A tryptophan on one of the target's helices is the landmark of this site, with binder side chains gathered around it. The target is a putative toxin-antitoxin system toxin component from unclassified Alistipes, and its partner is a 93-residue minibinder. All the structures and binding effects here are computed, and none has been measured.

Target sequence: MREDLSQVLDQVRKVANETVPQGGRVFLFGSRARGDFRADSDWDFLVILQKDRIEKSDYDSVIYPLTLLGWKLGLDFVPVIYTENDWNNRKGTLFYHNVQTDSIKII

Starting binder: QRLLARGVVPLTSPDADNLEAVARALRRGGQRVRDPRIVESIRSAARALREALDDPDVDAEAVVREHFPDAEVLSARILEVDGRPGLHFVGAQ

A model of the two together, with the target as the first chain:
Amino acid sequence: MREDLSQVLDQVRKVANETVPQGGRVFLFGSRARGDFRADSDWDFLVILQKDRIEKSDYDSVIYPLTLLGWKLGLDFVPVIYTENDWNNRKGTLFYHNVQTDSIKII
Amino acid sequence: QRLLARGVVPLTSPDADNLEAVARALRRGGQRVRDPRIVESIRSAARALREALDDPDVDAEAVVREHFPDAEVLSARILEVDGRPGLHFVGAQ
């Protein structure tokens, strides 16, 4: 049975709730969020943390569990991570606009 | 800090020796990594880790640092799900 978008995102939400510190946000963006994906398209996730800078430990505690879930599901998960301030500094870029328009909030 | 590459490289597939398969597994932001030096460095690390999969003391981060000394390794871990080992790698400059 092909897992649909809802089933994948429910599993992502569970992992994100267990691993992302309070105040953090997670979004799906890109073709999977827009619905114009191919079967082998990436699952692009945006993680925004409420802290001054991203530290090495954030990759181990937040990025790795999301990546592991993708590996378990046989899906190409591509999580990217920003602080709130770094994300706000992207205002005015095409990337920021596309996420604001197309993304699906996970947490 | 500037991301050089991230991804999961399969370790026991015949594709672990294949430069194209390694390159397909690596991203910088949303784009595939095309720098052959990065791809070859990660393939070299993945090959060494494949040879060490039965060693419970293997240190994936140390192996990646040895094979890719110019990168700051932000994460390097062997994932294992359903008999499918992979190298999770995140590196920066």

The binder presents three strands, from which Val8, Pro10, Leu79, Val81 and Arg84 meet that tryptophan, Trp71. Other strand residues cover the target's Tyr59 and Tyr64, while the binder's Arg6 and Arg27 reach a target strand at Val78. Each step changes the running best, initially this starting binder.

## Step 1: Rearranging charges

If you make p.Arg6Lys + p.Arg27Ser + p.Glu61Lys + p.Gly86Glu, predicted binding drops sharply. No reliable pose emerges, so we can only reason from the old contacts. Serine cannot keep Arg27's salt bridge to the target's Asp42, and Lys61 would face the target's Lys56 with a like charge where glutamate paired with it. Either could contribute.

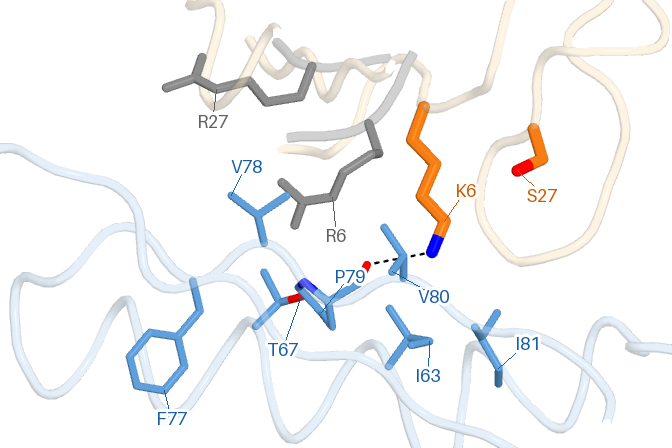
The changes p.Arg6Lys + p.Arg27Ser near target Phe77, Val78 and Pro79, with old side chains gray, new ones orange and target residues blue. Throughout, dashed lines are the polar contacts of just the one model drawn; the text goes by what most predictions agree on, which may be fewer bonds.

## Step 2: Lysine at 79, alanine at 6

The prediction for p.Arg6Ala + p.Thr12Arg + p.Ile42Val + p.Leu79Lys is strongly affinity-reducing, and the complex is uncertain. Binder positions 12 and 42 have no lasting contact to lose, but Leu79 nestles against the target's Tyr64, Leu68 and Trp71, where burying a charge is probably costly. Alanine also removes Arg6's hydrogen bond to the target's Phe77 backbone.

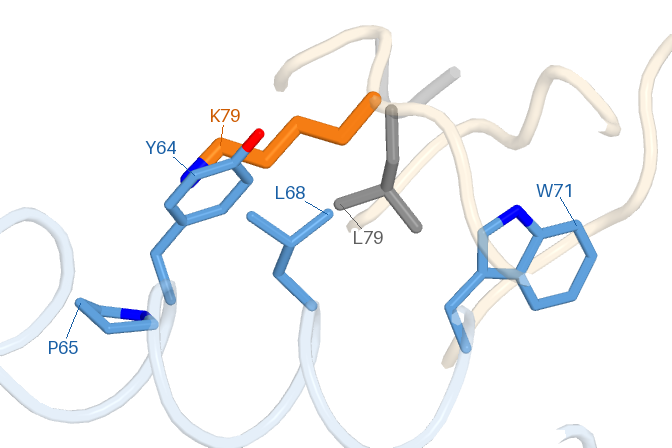
The change p.Leu79Lys, laid onto the earlier pose beside target Tyr64, Leu68 and Trp71.

## Step 3: Across three strands

With p.Arg6Glu + p.Ser75Gly + p.Arg77Gln + p.Pro85Leu, modelled binding suffers badly, leaving no dependable pose. Glutamate cannot donate the hydrogen bond that Arg6 does. Glycine gives up Ser75's bond to the target's Asp60 and may loosen the second strand, while glutamine replaces an arginine lying against the target's Tyr64.

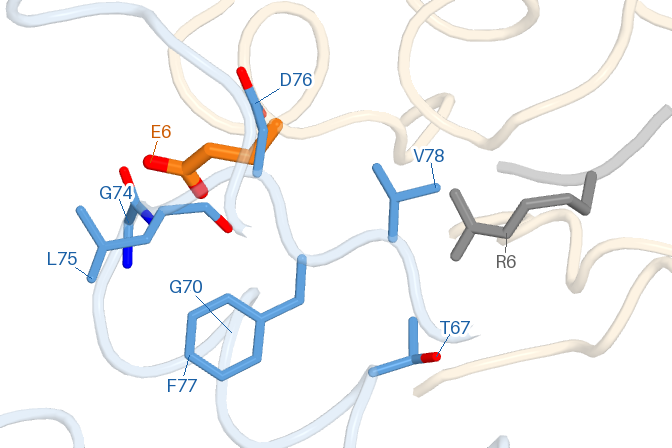
The change p.Arg6Glu, placed on the earlier pose near target Asp76, Phe77 and Val78.

## Step 4: Proline at 84

Make p.Arg84Pro alone and expected binding goes far down, with no clear docking arrangement. Arg84, on the binder's third strand, rests against the target's Trp71 and hydrogen-bonds to it, partly through its own backbone. Proline lacks both the long side chain and the amide hydrogen, so it plausibly disrupts packing and bonding together.

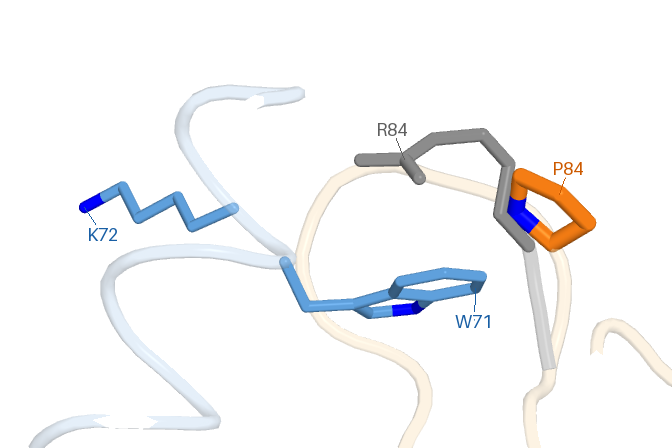
The change p.Arg84Pro, overlaid on the earlier pose beside target Trp71 and Lys72.

## Step 5: An isomer at 79

The change p.Leu79Ile is computed to be strongly affinity-reducing, and the binder can no longer be placed reliably. Isoleucine is as large and as greasy as leucine but branches nearer the backbone. That suggests the surface formed by the target's Tyr64, Leu68 and Trp71 selects for shape as well as hydrophobicity.

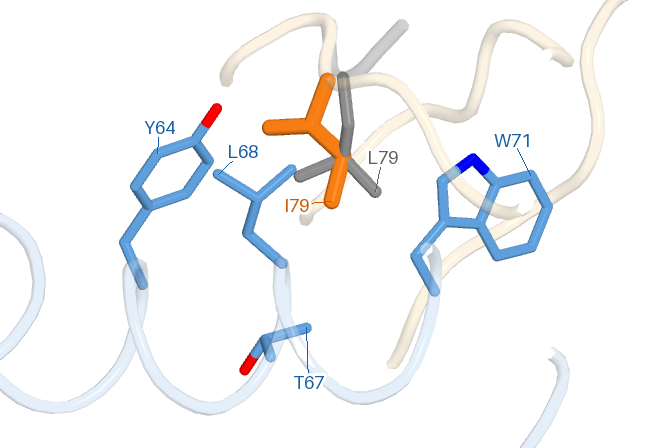
The change p.Leu79Ile, laid onto the earlier pose among target Tyr64, Thr67, Leu68 and Trp71.

## Step 6: Isoleucines and a methionine

As for p.Arg6Met + p.Gly29Ile + p.Leu74Ile + p.Val90Ile, predicted binding suffers heavily. The binder's Leu74 and Val90 both lean on the target's Tyr59, so reshaping them together may spoil that fit. Methionine drops Arg6's polar group, and Ile29 adds bulk to a loop that skims the target's Val78. No trustworthy pose is available to separate these possibilities.

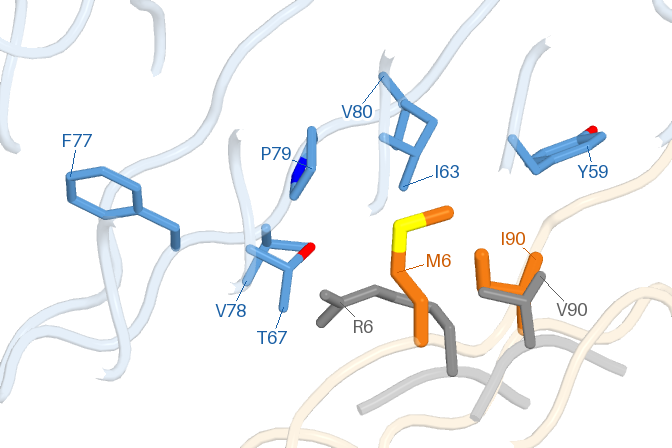
The changes p.Arg6Met + p.Val90Ile with target Tyr59, Ile63, Phe77 and Val78.

## Step 7: Amides at 6 and 81

If you make p.Arg6Gln + p.Gly7Ala + p.Ala52Ser + p.Val81Asn, modelled binding goes down. Gln6 bonds to the target backbone at Pro79 instead of Phe77 and loses the packing against Val78. Asn81 keeps valine's contacts with the target's Trp71 and Lys72, while Ala7 and Ser52 make no steady contact.

Elsewhere, binder Ile78 gains a backbone hydrogen bond to target Tyr64, and binder Leu79 picks up target Thr67. These mixed shifts do not readily explain the loss.

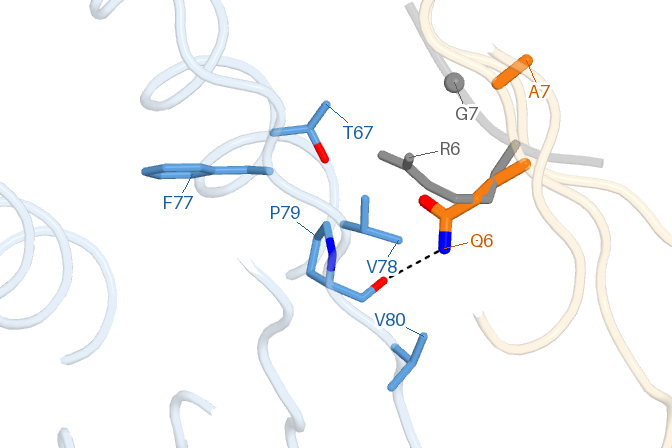
The changes p.Arg6Gln + p.Gly7Ala beside target Phe77, Val78 and Pro79.

## Step 8: Methionine at 79

The computed verdict on p.Leu79Met is strongly affinity-reducing, with the pose left in doubt. Methionine is hydrophobic but longer, unbranched and more flexible. Like isoleucine, it apparently cannot reproduce the way leucine's forked tip sits against the target helix.

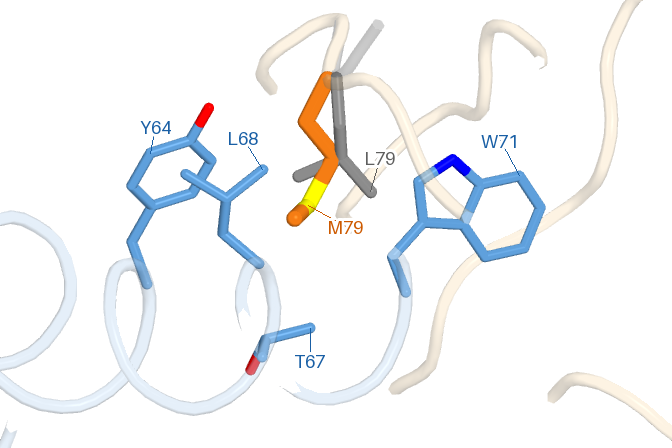
The change p.Leu79Met, set on the earlier pose near target Tyr64, Leu68 and Trp71.

## Step 9: Alanine alone at 6

With p.Arg6Ala, expected binding suffers greatly. Alanine keeps neither the bond to the target's Phe77 backbone nor the contact with Val78. The damage also travels: binder Pro10, Ser75 and Leu79 lose target Trp71, Asp60 and Leu68, respectively. Position 6 therefore seems to help seat the whole sheet. The starting design is still the running best.

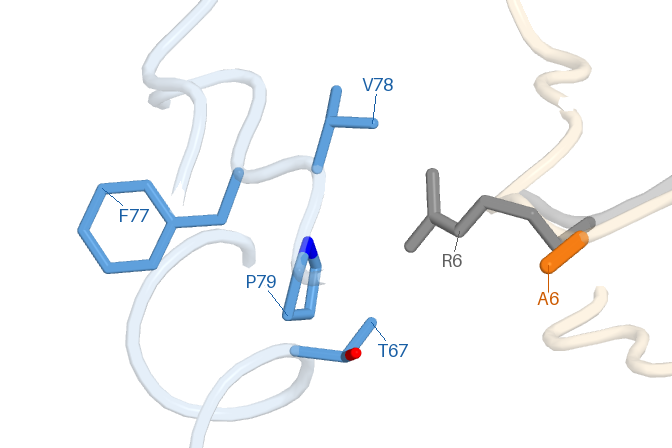
The change p.Arg6Ala with target Thr67, Phe77, Val78 and Pro79.

## Step 10: Glutamine at 6, lysine at 77

Make p.Arg6Gln + p.Asn18Asp + p.Arg77Lys + p.Pro85Leu and predicted binding goes up. Gln6 again trades the target's Phe77 backbone for that of Pro79, but here it stays against Val78. Lys77 retains arginine's contact with the target's Tyr64 and adds packing and a salt bridge with Asp60. Asp18 has no steady partner, and Leu85, like the proline, only grazes the target's Trp71.

The new charge pair is an attractive explanation, although no change is isolated. All four carry forward into the running best.

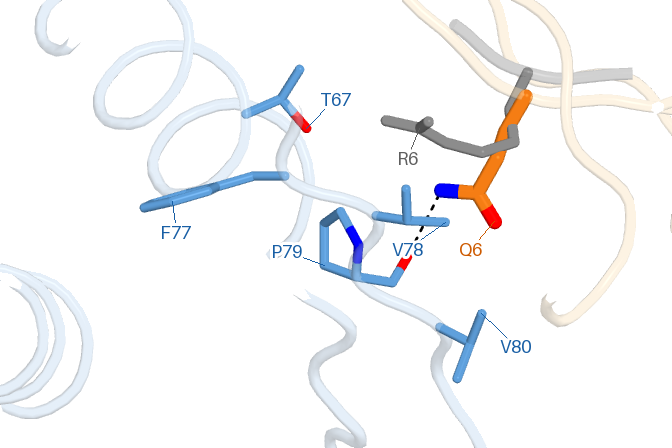
The change p.Arg6Gln beside target Phe77, Val78, Pro79 and Val80.

## Step 11: Around the tryptophan

The set p.Pro10Arg + p.Arg27Met + p.Val81Ala + p.Gly86Asp is predicted to be strongly affinity-reducing and gives no convincing complex. Arg10 and Asp86 would bring charges close to the target's Trp71, while alanine trims the valine touching both it and Lys72. Methionine also forfeits Arg27's salt bridge to the target's Asp42. The cost may well be shared.

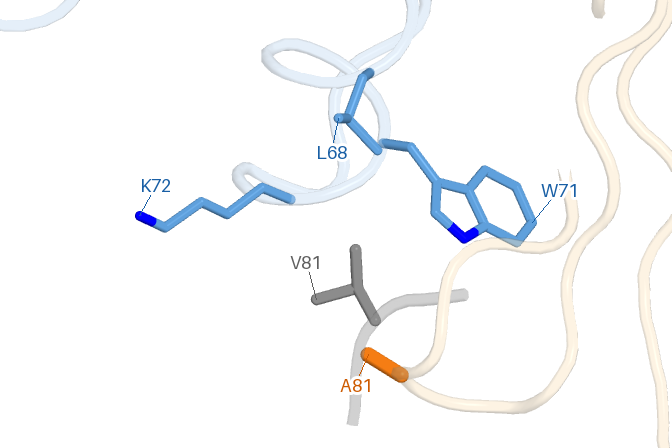
The change p.Val81Ala, laid onto the earlier pose near target Leu68, Trp71 and Lys72.

## Step 12: Histidine at 81

On the matter of p.Val81His, modelled binding improves. Valine touches the target's Trp71 and Lys72, whereas histidine rests against Lys72 alone. Binder Pro10 also leaves Trp71, while binder Leu74, at the other end of the second strand from His81, gains a backbone hydrogen bond to the target's Lys56.

A polar ring may suit this spot beside a lysine and let the strand settle differently. Whatever the mechanism, this single change earns the credit, and His81 joins the running best.

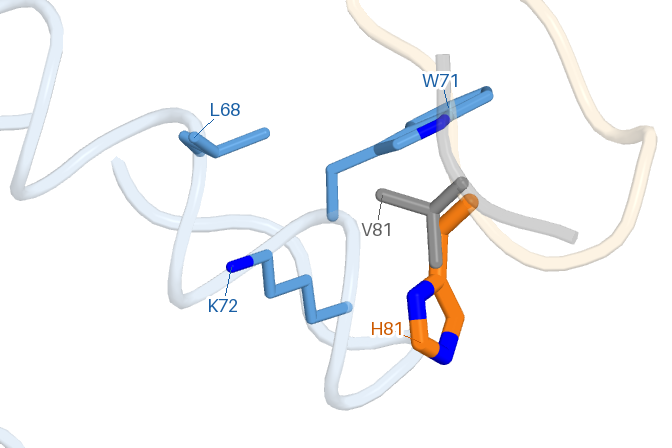
The change p.Val81His with target Leu68, Trp71 and Lys72.

## Step 13: Polar residues on the strands

If you make p.Val8Gln + p.Val73Glu + p.Leu79Gln + p.Glu80Asp, computed binding falls steeply and the pose becomes unreliable. Binder positions 73 and 80 are marginal to the interface, but Val8 and Leu79 both lie against the target's Trp71. Amides there would probably shed water without finding good hydrogen-bond partners.

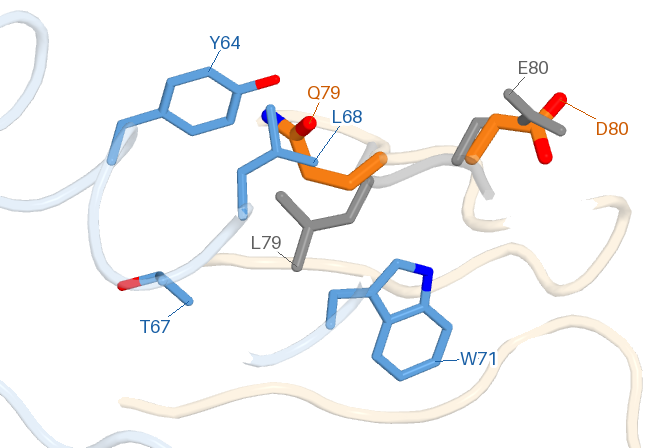
The changes p.Leu79Gln + p.Glu80Asp, overlaid on the earlier pose beside target Tyr64, Leu68 and Trp71.

## Step 14: Larger residues at 8 and 75

The forecast for p.Val8Tyr + p.Ser75Arg + p.Leu79Met + p.Glu80Val is strongly affinity-reducing, with no well-defined complex. Tyrosine may crowd the target's Trp71, and arginine, despite its complementary charge, may be too long to replace serine at the target's Asp60. Met79 is also suspect, given its result alone in step 8.

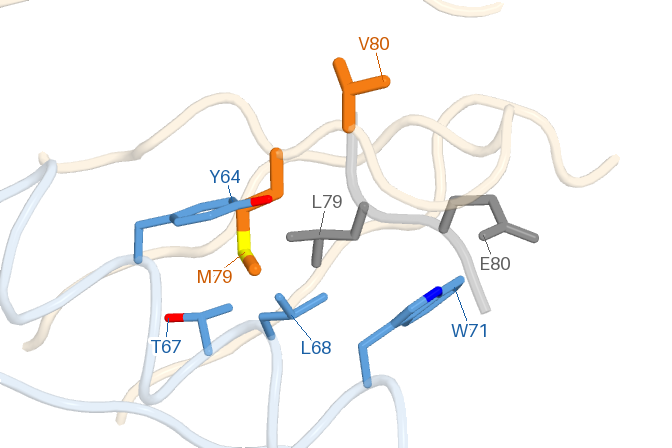
The changes p.Leu79Met + p.Glu80Val, placed on the earlier pose near target Tyr64, Leu68 and Trp71.

## Step 15: Phenylalanines at 27 and 85

With p.Val8Ile + p.Arg27Phe + p.Leu74Ala + p.Leu85Phe, predicted binding suffers severely. Ile8 keeps the target's Trp71 and adds Thr67 and Leu68. Phe27 abandons the target's Asp42 and Val78 for Ile63, Thr67 and Pro79, while Phe85 remains peripheral.

Meanwhile, Ala74 lets go of the target's Lys56 and Tyr59, and binder Ser75 loses its bond to target Asp60. The added hydrophobic contact apparently cannot pay for the lost salt bridge and the loosened second strand.

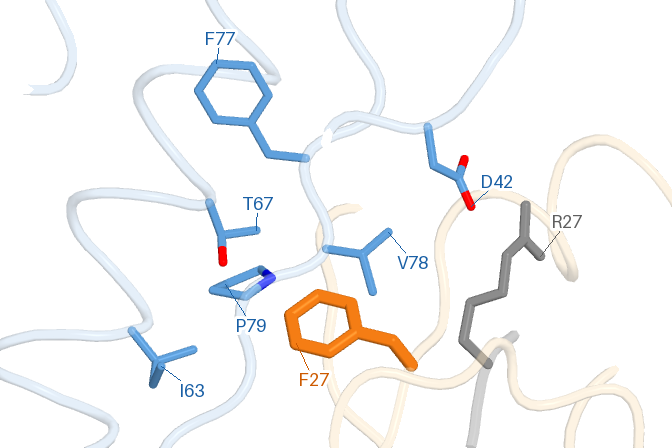
The change p.Arg27Phe with target Asp42, Ile63, Thr67, Val78 and Pro79.

## Step 16: Tyrosines and methionines

Make p.Gln6Met + p.Leu79Tyr + p.His81Tyr + p.Leu85Met and expected binding plunges, leaving the binder's placement uncertain. Tyrosine is probably too bulky for Leu79's seat on the target helix, and it also enlarges the ring facing the target's Lys72. Met6 cannot supply glutamine's hydrogen bond to the target's Pro79.

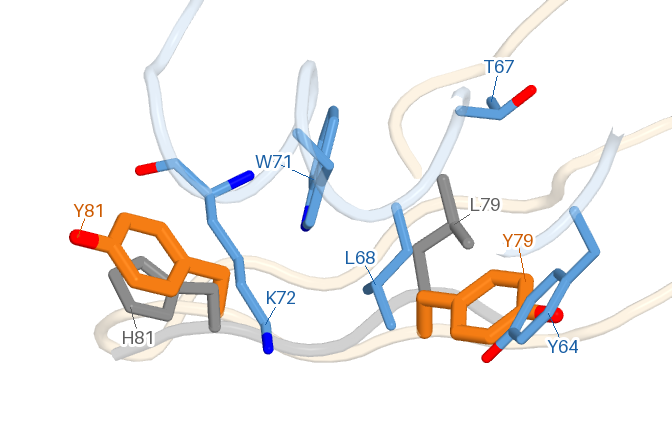
The changes p.Leu79Tyr + p.His81Tyr, laid onto the earlier pose beside target Tyr64, Leu68, Trp71 and Lys72.

## Step 17: Proline in the second strand

The combination p.Gln6Met + p.Arg65Phe + p.Lys77Pro + p.Glu80Asp is modelled as strongly affinity-reducing, without a credible pose. Replacing Arg65 should ease repulsion from the target's Lys56, but any benefit is swamped. Proline removes the lysine lying against the target's Asp60 and Tyr64 and likely distorts the strand, while position 6 again loses its amide.

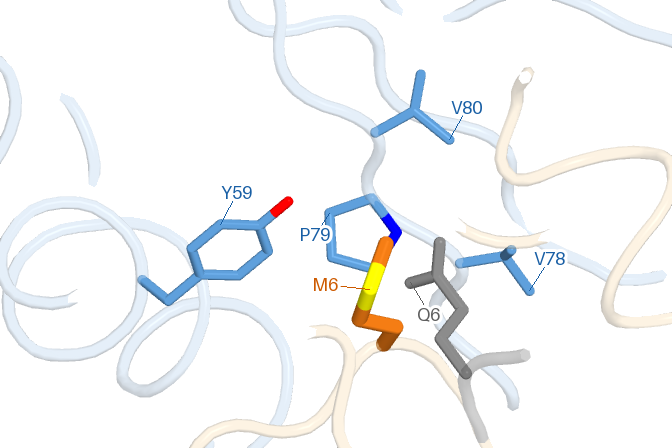
The change p.Gln6Met near target Tyr59, Val78, Pro79 and Val80.

## Step 18: Phenylalanine at 6, glutamine at 27

As for p.Gln6Phe + p.Arg27Gln + p.Leu74Ala + p.Glu80Lys, computed binding suffers greatly. The binder shifts, and neither Phe6 nor Gln27 holds the target, so their former links to its Asp42, Val78 and Pro79 are gone. Ala74 keeps the backbone bond to the target's Lys56 but loses Tyr59, and Lys80 merely brushes the target's Trp71. Loosening separate parts of the interface at once probably accounts for the loss.

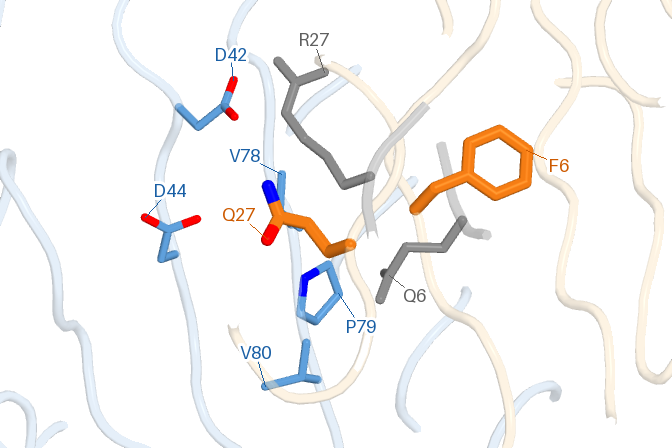
The changes p.Gln6Phe + p.Arg27Gln with target Asp42, Asp44, Val78 and Pro79.

## What this target wants

The overall best is the design from step 12, which carries p.Arg6Gln + p.Asn18Asp + p.Arg77Lys + p.Val81His + p.Pro85Leu and is predicted to bind far better than the start.

Final binder: QRLLAQGVVPLTSPDADDLEAVARALRRGGQRVRDPRIVESIRSAARALREALDDPDVDAEAVVREHFPDAEVLSAKILEHDGRLGLHFVGAQ

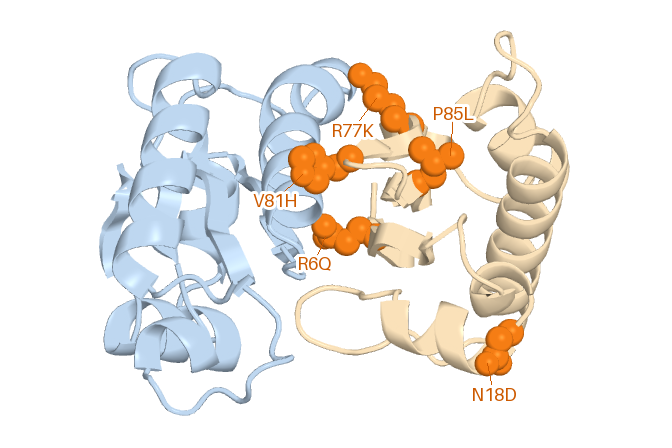
The whole final complex, with the target pale blue, the binder pale orange and side chains that differ from the start as orange spheres.

The predictions favor a sheet with a closely fitted hydrophobic center. Binder position 79 wants leucine against the target's Tyr64, Leu68 and Trp71, and even isoleucine or methionine is costly. Beside it, the favored design holds Trp71 with a small hydrophobic Val8 and a hydrogen-bonding Arg84, and histidine is preferred to valine at 81, facing the target's Lys72. It also retains Leu74 and Val90 on the target's Tyr59, and His88 on the target's Tyr64 and Thr67, though none of those three is tested alone.

Around that center, the predictions favor polar side chains with specific partners: a hydrogen-bond donor such as Gln6 that reaches the target's strand backbone, Arg27 paired with the target's Asp42, Glu61 with its Lys56, and Ser75 and Lys77 beside its Asp60. Most of this evidence comes from combined changes, so the individual assignments are tentative.

They disfavor cutting position 6 back to alanine and putting proline at 84. With less certainty, they also argue against proline at 77, polar or bulky residues at 8 and 79, alanine at 74, and trading salt bridges and hydrogen bonds for extra hydrophobic surface.